# Fitting a minibinder to a corrinoid adenosyltransferase

A greasy side chain gains from being buried, but a polar group pays for leaving water unless it finds a new partner. This site on a corrinoid adenosyltransferase from Chloroflexota poses both problems at once, with aromatic rings lying among hydroxyls, carboxylates and backbone groups.

Target sequence: MFKLYTKYGDNGQTGLLYGGRVSKDDIRCNAYGTVDEIISSLGLARSFSTSEEVNKYLRVIQVELFTVGSELATDVNMYETMKSNFKVIGQDNIDYLEKLLDYITPKLELPRSFVIPGSNSCSAAIDVSRSVARRAERLVVNMHEQNLLNNDLILVYLNRLADTLFALARYAEIDTGFDSLDKAKIDYDLGR

Starting minibinder, 63 residues: MSSREKLIENIIELTENLSEDDIEKLRKYLRKVDPDILFLIGFSVIVMGGGQAGKYFKKIINQ

This is the structural model for those sequences.
Amino acid sequence: MFKLYTKYGDNGQTGLLYGGRVSKDDIRCNAYGTVDEIISSLGLARSFSTSEEVNKYLRVIQVELFTVGSELATDVNMYETMKSNFKVIGQDNIDYLEKLLDYITPKLELPRSFVIPGSNSCSAAIDVSRSVARRAERLVVNMHEQNLLNNDLILVYLNRLADTLFALARYAEIDTGFDSLDKAKIDYDLGR
Amino acid sequence: MSSREKLIENIIELTENLSEDDIEKLRKYLRKVDPDILFLIGFSVIVMGGGQAGKYFKKIINQ
Repeated sequence: MFKLYTKYGDNGQTGLLYGGRVSKDDIRCNAYGTVDEIISSLGLARSFSTSEEVNKYLRVIQVELFTVGSELATDVNMYETMKSNFKVIGQDNIDYLEKLLDYITPKLELPRSFVIPGSNSCSAAIDVSRSVARRAERLVVNMHEQNLLNNDLILVYLNRLADTLFALARYAEIDTGFDSLDKAKIDYDLGR
Repeated sequence: MSSREKLIENIIELTENLSEDDIEKLRKYLRKVDPDILFLIGFSVIVMGGGQAGKYFKKIINQ
């Protein structure tokens, strides 16, 4: 049977996983859309990277972020139904990020000043991803305040992810070196 | 209807520009997908948009 109707996106509305229609400007759409942006900017970072190790870490994080996105896109009233069949973000995902941080942090020689992003293209893209992750976290905090967040571990995951992406960006810069605010301010004052 | 079957039907509903024959092929494909992958496909469809998701699925189911 041919159906001639129902173009969900045409009127500024969209569907959630497991049903429900919401404005495309709904807080949930903003949140999971921002998570999609993290995944995309990590993809950009991988396109510049020649390190199999860095690419492996970024790819794992992208897959975990698909899970985050799926949970945020699930109708809040259908979450327990979804969870009965699918794996969601849990402590093991947070543990992965923490273990990665513990592994790479001792290898870094961070300056005593704030780092300025962008020593190479890969690290620059990872730092964009970090900034987007912080925006996603704020949006998920908003969801939580509106009682639209079923899994509070997503907040912990996104918070830890920002730390992880900072460290990975620095890890990708080991061979090119770090740039610092102190050095940049000195240069700015001399070139004024 | 199971949670998995509900998600499959929801993905089909979100997908645009498929014939009834393509919809049946898509349903059969999605039933064979690993559950954890199926959940991630759901997010892909949401962010890709129904039109692009339809084009993507047509390539997969008609290989």

Every structure here is computed, and every change in binding is a structure predictor's estimate, with nothing measured. Each mutant alters the binder and is compared with the current lead, initially the starting design.

## 1. Position 10

Q: What does Asn10→Ser do in the binder's first helix?

A: It ranks higher and becomes the current lead. Asn10 hydrogen-bonds to the backbone of target Leu16 and Tyr18 and rests against Leu17, while serine keeps only the Tyr18 bond. Lost contacts hardly explain a gain, but a small hydroxyl may fit more easily beside this backbone.

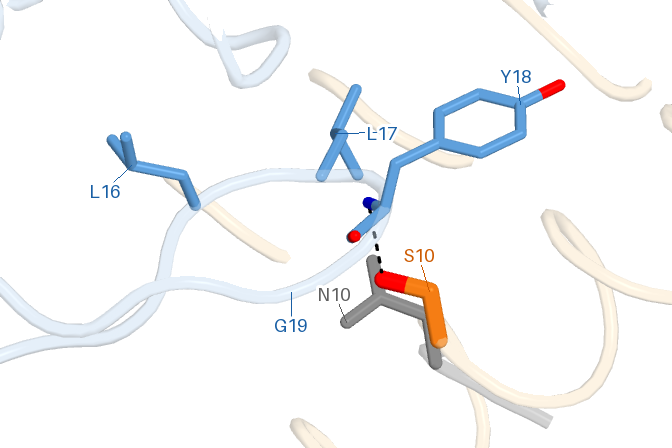
Asn10→Ser near target Leu16, Leu17 and Tyr18, with the old side chain gray, the new one orange and the target blue. Only one of the repeated predictions is pictured each time, with dashes for its possible hydrogen bonds; the text follows the consensus of the predictions, so the two can differ.

## 2. Position 16

Q: How does Glu16→Asp fare in a binder loop?

A: The ranking holds steady, so Glu16 stays. Both acids only graze target Thr6, leaving little for a shorter side chain to change.

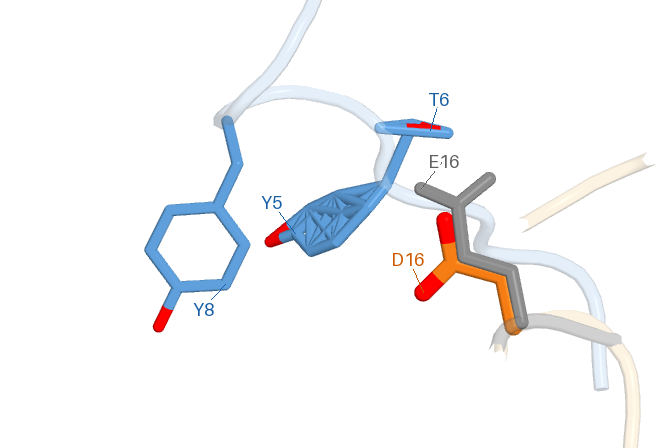
Glu16→Asp beside target Tyr5, Thr6 and Tyr8.

## 3. Positions 19 and 39

Q: What comes of pairing Ser19→Trp in a loop with Phe39→Trp in helix 3?

A: The pair scores far below the current lead and is dropped. Trp19 leans on target Phe2, which serine only brushes. Trp39 keeps phenylalanine's contacts with target Ser70, Glu71, Met82 and Phe86, reaches Val88 and hydrogen-bonds to Thr74.

Elsewhere, binder Ser3 trades its side-chain bonds to target Tyr18 and Thr81 for one to Asn85. The added bulk may shift the binder, though neither mutation can be blamed alone.

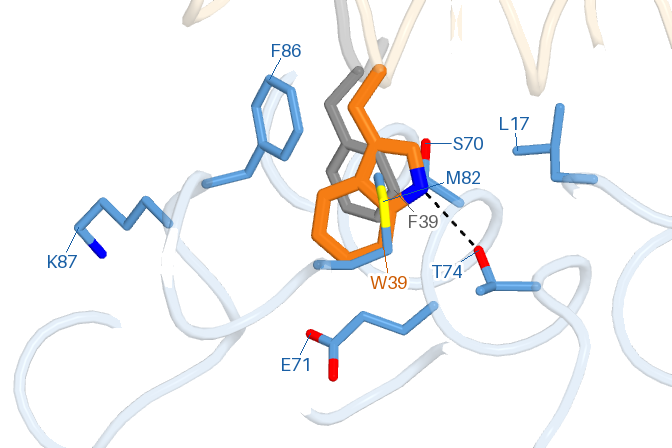
Phe39→Trp among target Ser70, Glu71, Thr74, Met82 and Phe86.

## 4. Position 47

Q: What follows from Val47→Tyr in helix 3?

A: This mutant is a much poorer predicted binder, and valine stays. Val47 sits against Asp36 on a target helix. With tyrosine, the binder cannot be placed reliably, perhaps because a large ring has no room there.

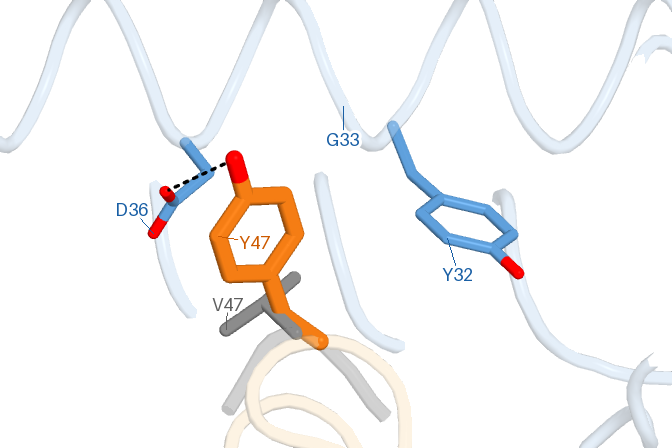
Val47→Tyr next to target Tyr32, Gly33 and Asp36.

## 5. Position 43

Q: How does helix 3 respond to Phe43→Met?

A: The mutation is predicted to weaken binding sharply and is set aside. Phe43 nestles between target helices, touching Tyr32, Asp36, Phe66, Gly69 and Ser70. The methionine version has no trustworthy docked structure. A flexible chain probably cannot fill this space as a flat, rigid ring does.

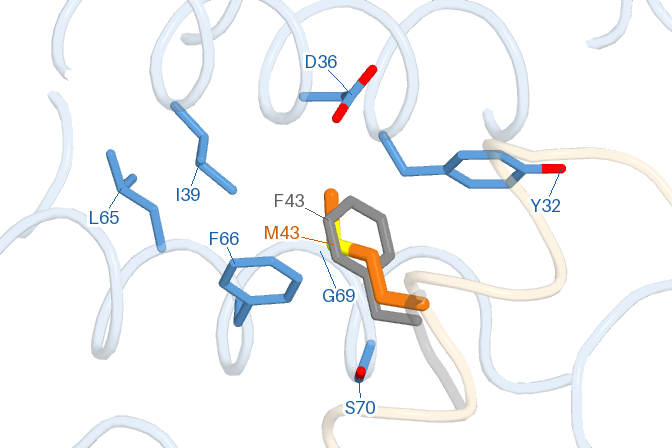
Phe43→Met amid target Tyr32, Asp36, Phe66, Gly69 and Ser70.

## 6. Positions 7 and 14

Q: What happens with Leu7→Gly and Leu14→Ala together in helix 1?

A: They rank far lower, so both leucines remain. Leu7 lies against target Tyr18 and Phe86, and Leu14 covers Gly15. Without them, the binder's placement becomes uncertain. Lost hydrophobic surface and glycine's tendency to loosen helices are plausible causes, but the two mutations' effects cannot be separated.

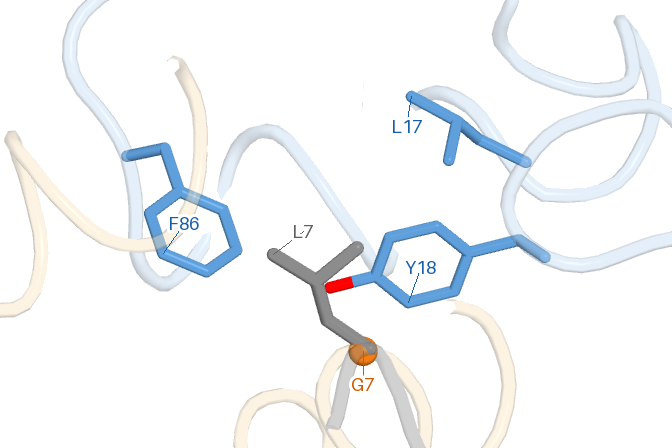
Leu7→Gly near target Leu17, Tyr18 and Phe86.

## 7. Position 3

Q: What is the effect of Ser3→Trp near the start of helix 1?

A: It is predicted to destabilize the complex greatly and is discarded. The serine hydroxyl bonds to target Tyr18 and the backbone of Thr81. Tryptophan loses these links, keeps the main-chain bond to Tyr18 and hydrogen-bonds to Asn85.

Binder Leu38 and Ile46 also lose touch with target Phe86 and Ala73, respectively, suggesting that the disturbance spreads.

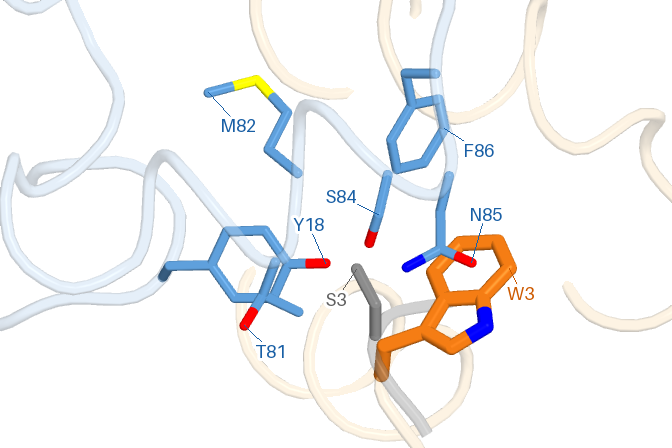
Ser3→Trp beside target Tyr18, Thr81 and Asn85.

## 8. Position 17

Q: Where does the loop mutation Asn17→Ile leave the design?

A: It scores about level with the current lead and is not kept. Asparagine touches target Tyr5, whereas isoleucine touches Thr6, apparently an even exchange.

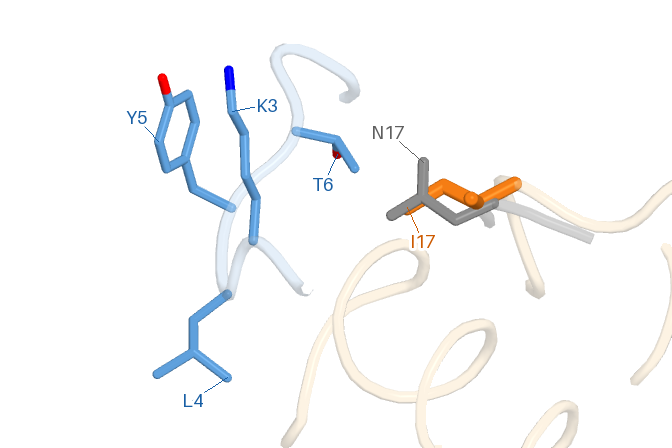
Asn17→Ile alongside target Tyr5 and Thr6.

## 9. Positions 35 and 46

Q: How do Pro35→Asp and Ile46→Val perform together in helix 3?

A: The double mutant is a better predicted binder, and both mutations enter the current lead. Asp35 preserves proline's contact with target Phe86 and adds a hydrogen bond to Asn85. Val46 gives up target Leu16 but still meets Leu17, Tyr32 and Ala73, while binder Val47 gains contact with Tyr32.

The new bond or a closer fit could be responsible, since neither mutation is tested alone.

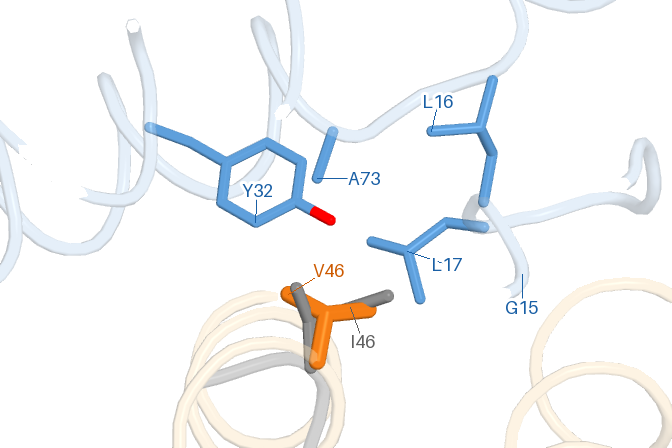
Ile46→Val near target Leu16, Leu17, Tyr32 and Ala73.

## 10. Position 3

Q: What does Ser3→Ile do in helix 1?

A: It ranks lower, and serine is retained. Isoleucine keeps the main-chain bond to target Tyr18 and rests on Thr81 and Asn85, while binder Leu7 slips off target Leu17. Like tryptophan, it lacks serine's side-chain bonds to Tyr18 and Thr81, so this spot seems to favor a small hydroxyl.

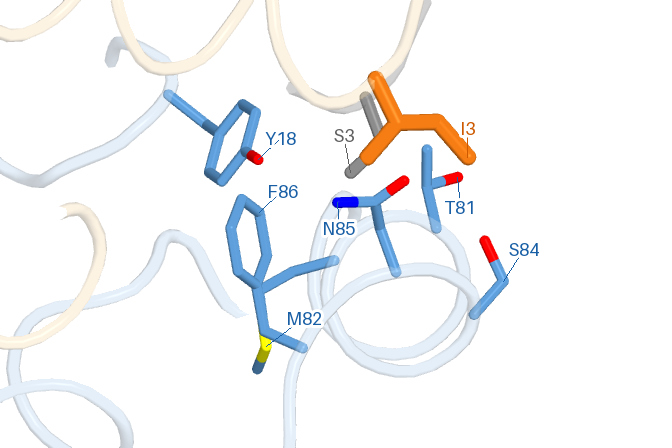
Ser3→Ile beside target Tyr18, Thr81 and Asn85.

## 11. Position 40

Q: What does Leu40→His change in helix 3?

A: It is predicted to strengthen binding and is carried into the current lead. Leucine lies against target Phe66 and Thr67. Histidine keeps the Phe66 contact and hydrogen-bonds to Thr67. Its polar ring likely suits a patch where an aromatic group and a hydroxyl are neighbors.

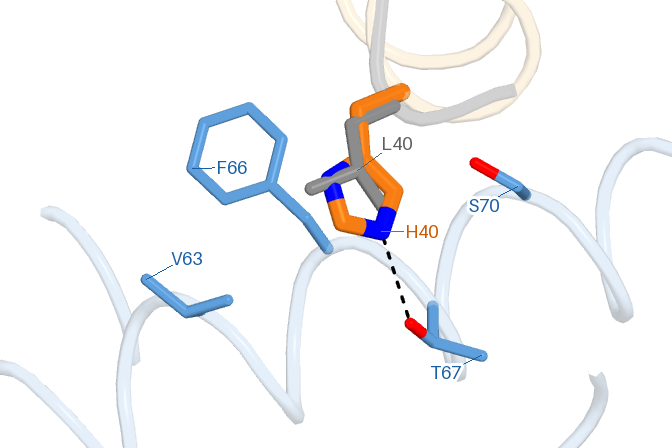
Leu40→His against target Phe66 and Thr67.

## 12. Position 16

Q: How does Glu16→Asp fare on the updated binder?

A: Again it ranks about the same, and glutamate stays. Glu16 now hydrogen-bonds to target Thr6 and touches Tyr8, whereas aspartate makes no lasting contact. Binder Glu13 picks up a bond to Tyr8, which may compensate.

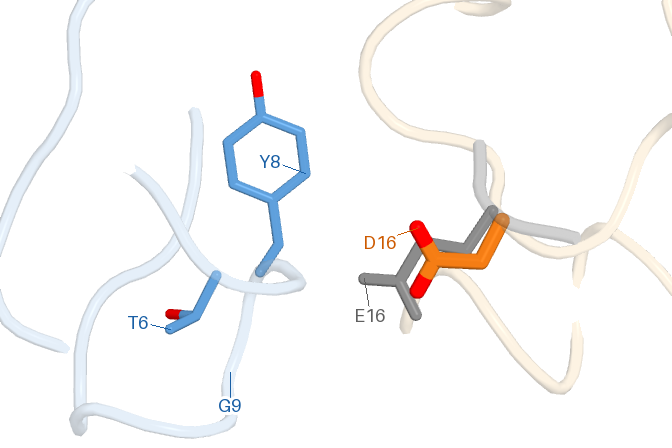
Glu16→Asp near target Thr6, Tyr8 and Gly9.

## 13. Position 6

Q: What results from Lys6→Met in helix 1?

A: Predicted binding is essentially unchanged, so Lys6 remains. Both side chains lie along target Tyr18, and methionine also reaches Met78. Lysine's hydrocarbon stem may already supply the packing that matters.

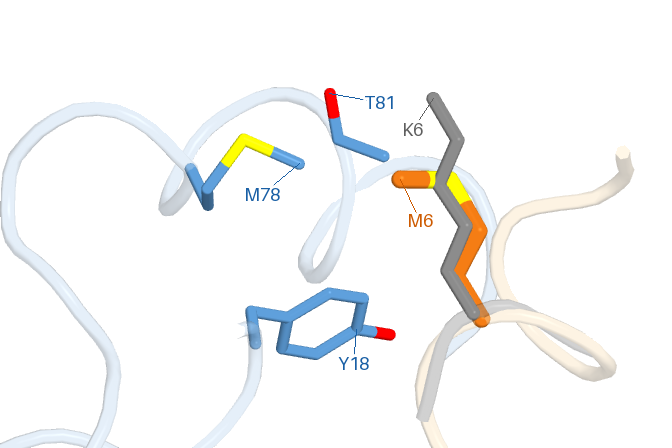
Lys6→Met by target Tyr18, Met78 and Thr81.

## 14. Position 21

Q: Does Asp21→Glu in helix 2 make a difference?

A: It scores about the same and is not adopted. The charge is conserved, and neither residue engages the target consistently.

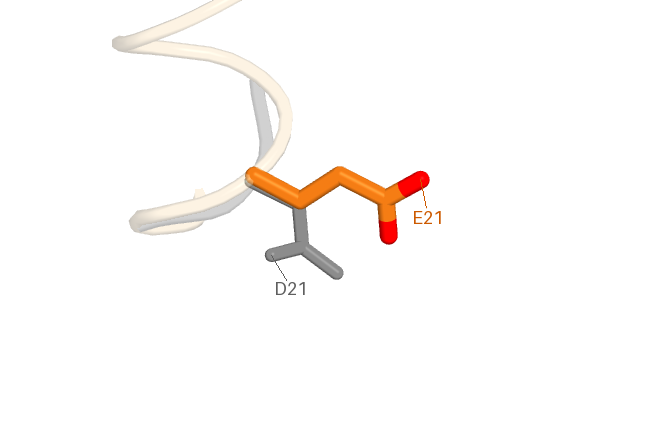
Asp21→Glu, with no target residue close enough to draw.

## 15. Positions 32 and 57

Q: What about Lys32→Ser in helix 2 with Phe57→Leu in helix 4?

A: The pair ties with the current lead, which stands. Neither position makes sustained contact with the target before or after, which fits the flat result.

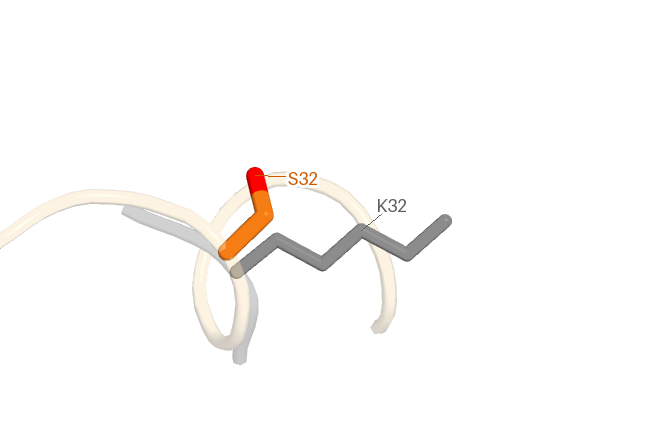
Lys32→Ser, with no target residue near enough to show.

## The resulting design

The best design overall is mutant 11, carrying Asn10→Ser, Pro35→Asp, Ile46→Val and Leu40→His. It ranks far above the start, and its interface is predicted with confidence.

Final sequence: MSSREKLIESIIELTENLSEDDIEKLRKYLRKVDDDILFHIGFSVVVMGGGQAGKYFKKIINQ

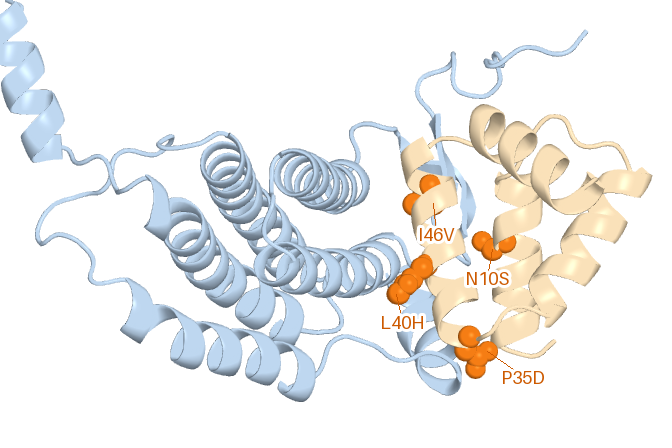
The final complex, with the target pale blue, the binder pale orange and the side chains that differ from the start as orange spheres.

## What this target wants

The predictions favor a hydrophobic center on binder helix 3. Phe43 supplies a flat ring between target Tyr32 and Phe66, and Phe39 meets target Met82 and Phe86. Compact side chains at binder positions 46 and 47 sit by target Tyr32. On helix 1, Leu7 and Leu14 are worth keeping, though they are tested only together.

Around that center, the predictions favor well-placed hydrogen bonds: binder Ser3 to target Tyr18 and Thr81, Ser10 to the Tyr18 backbone, and His40 to Thr67. Binder Asp35 adds a bond to target Asn85, but its benefit is seen only alongside Val46.

The modelled results argue against large hydrophobic residues at binder position 3, tyrosine at 47, methionine at 43, paired tryptophans at 19 and 39, and trimming both helix 1 leucines. The swaps tried at 6, 16, 17, 21, 32 and 57 make little predicted difference. Extra contact alone is no guarantee of a gain, and the predictions prefer side chains whose size and polarity match their neighbors on the target.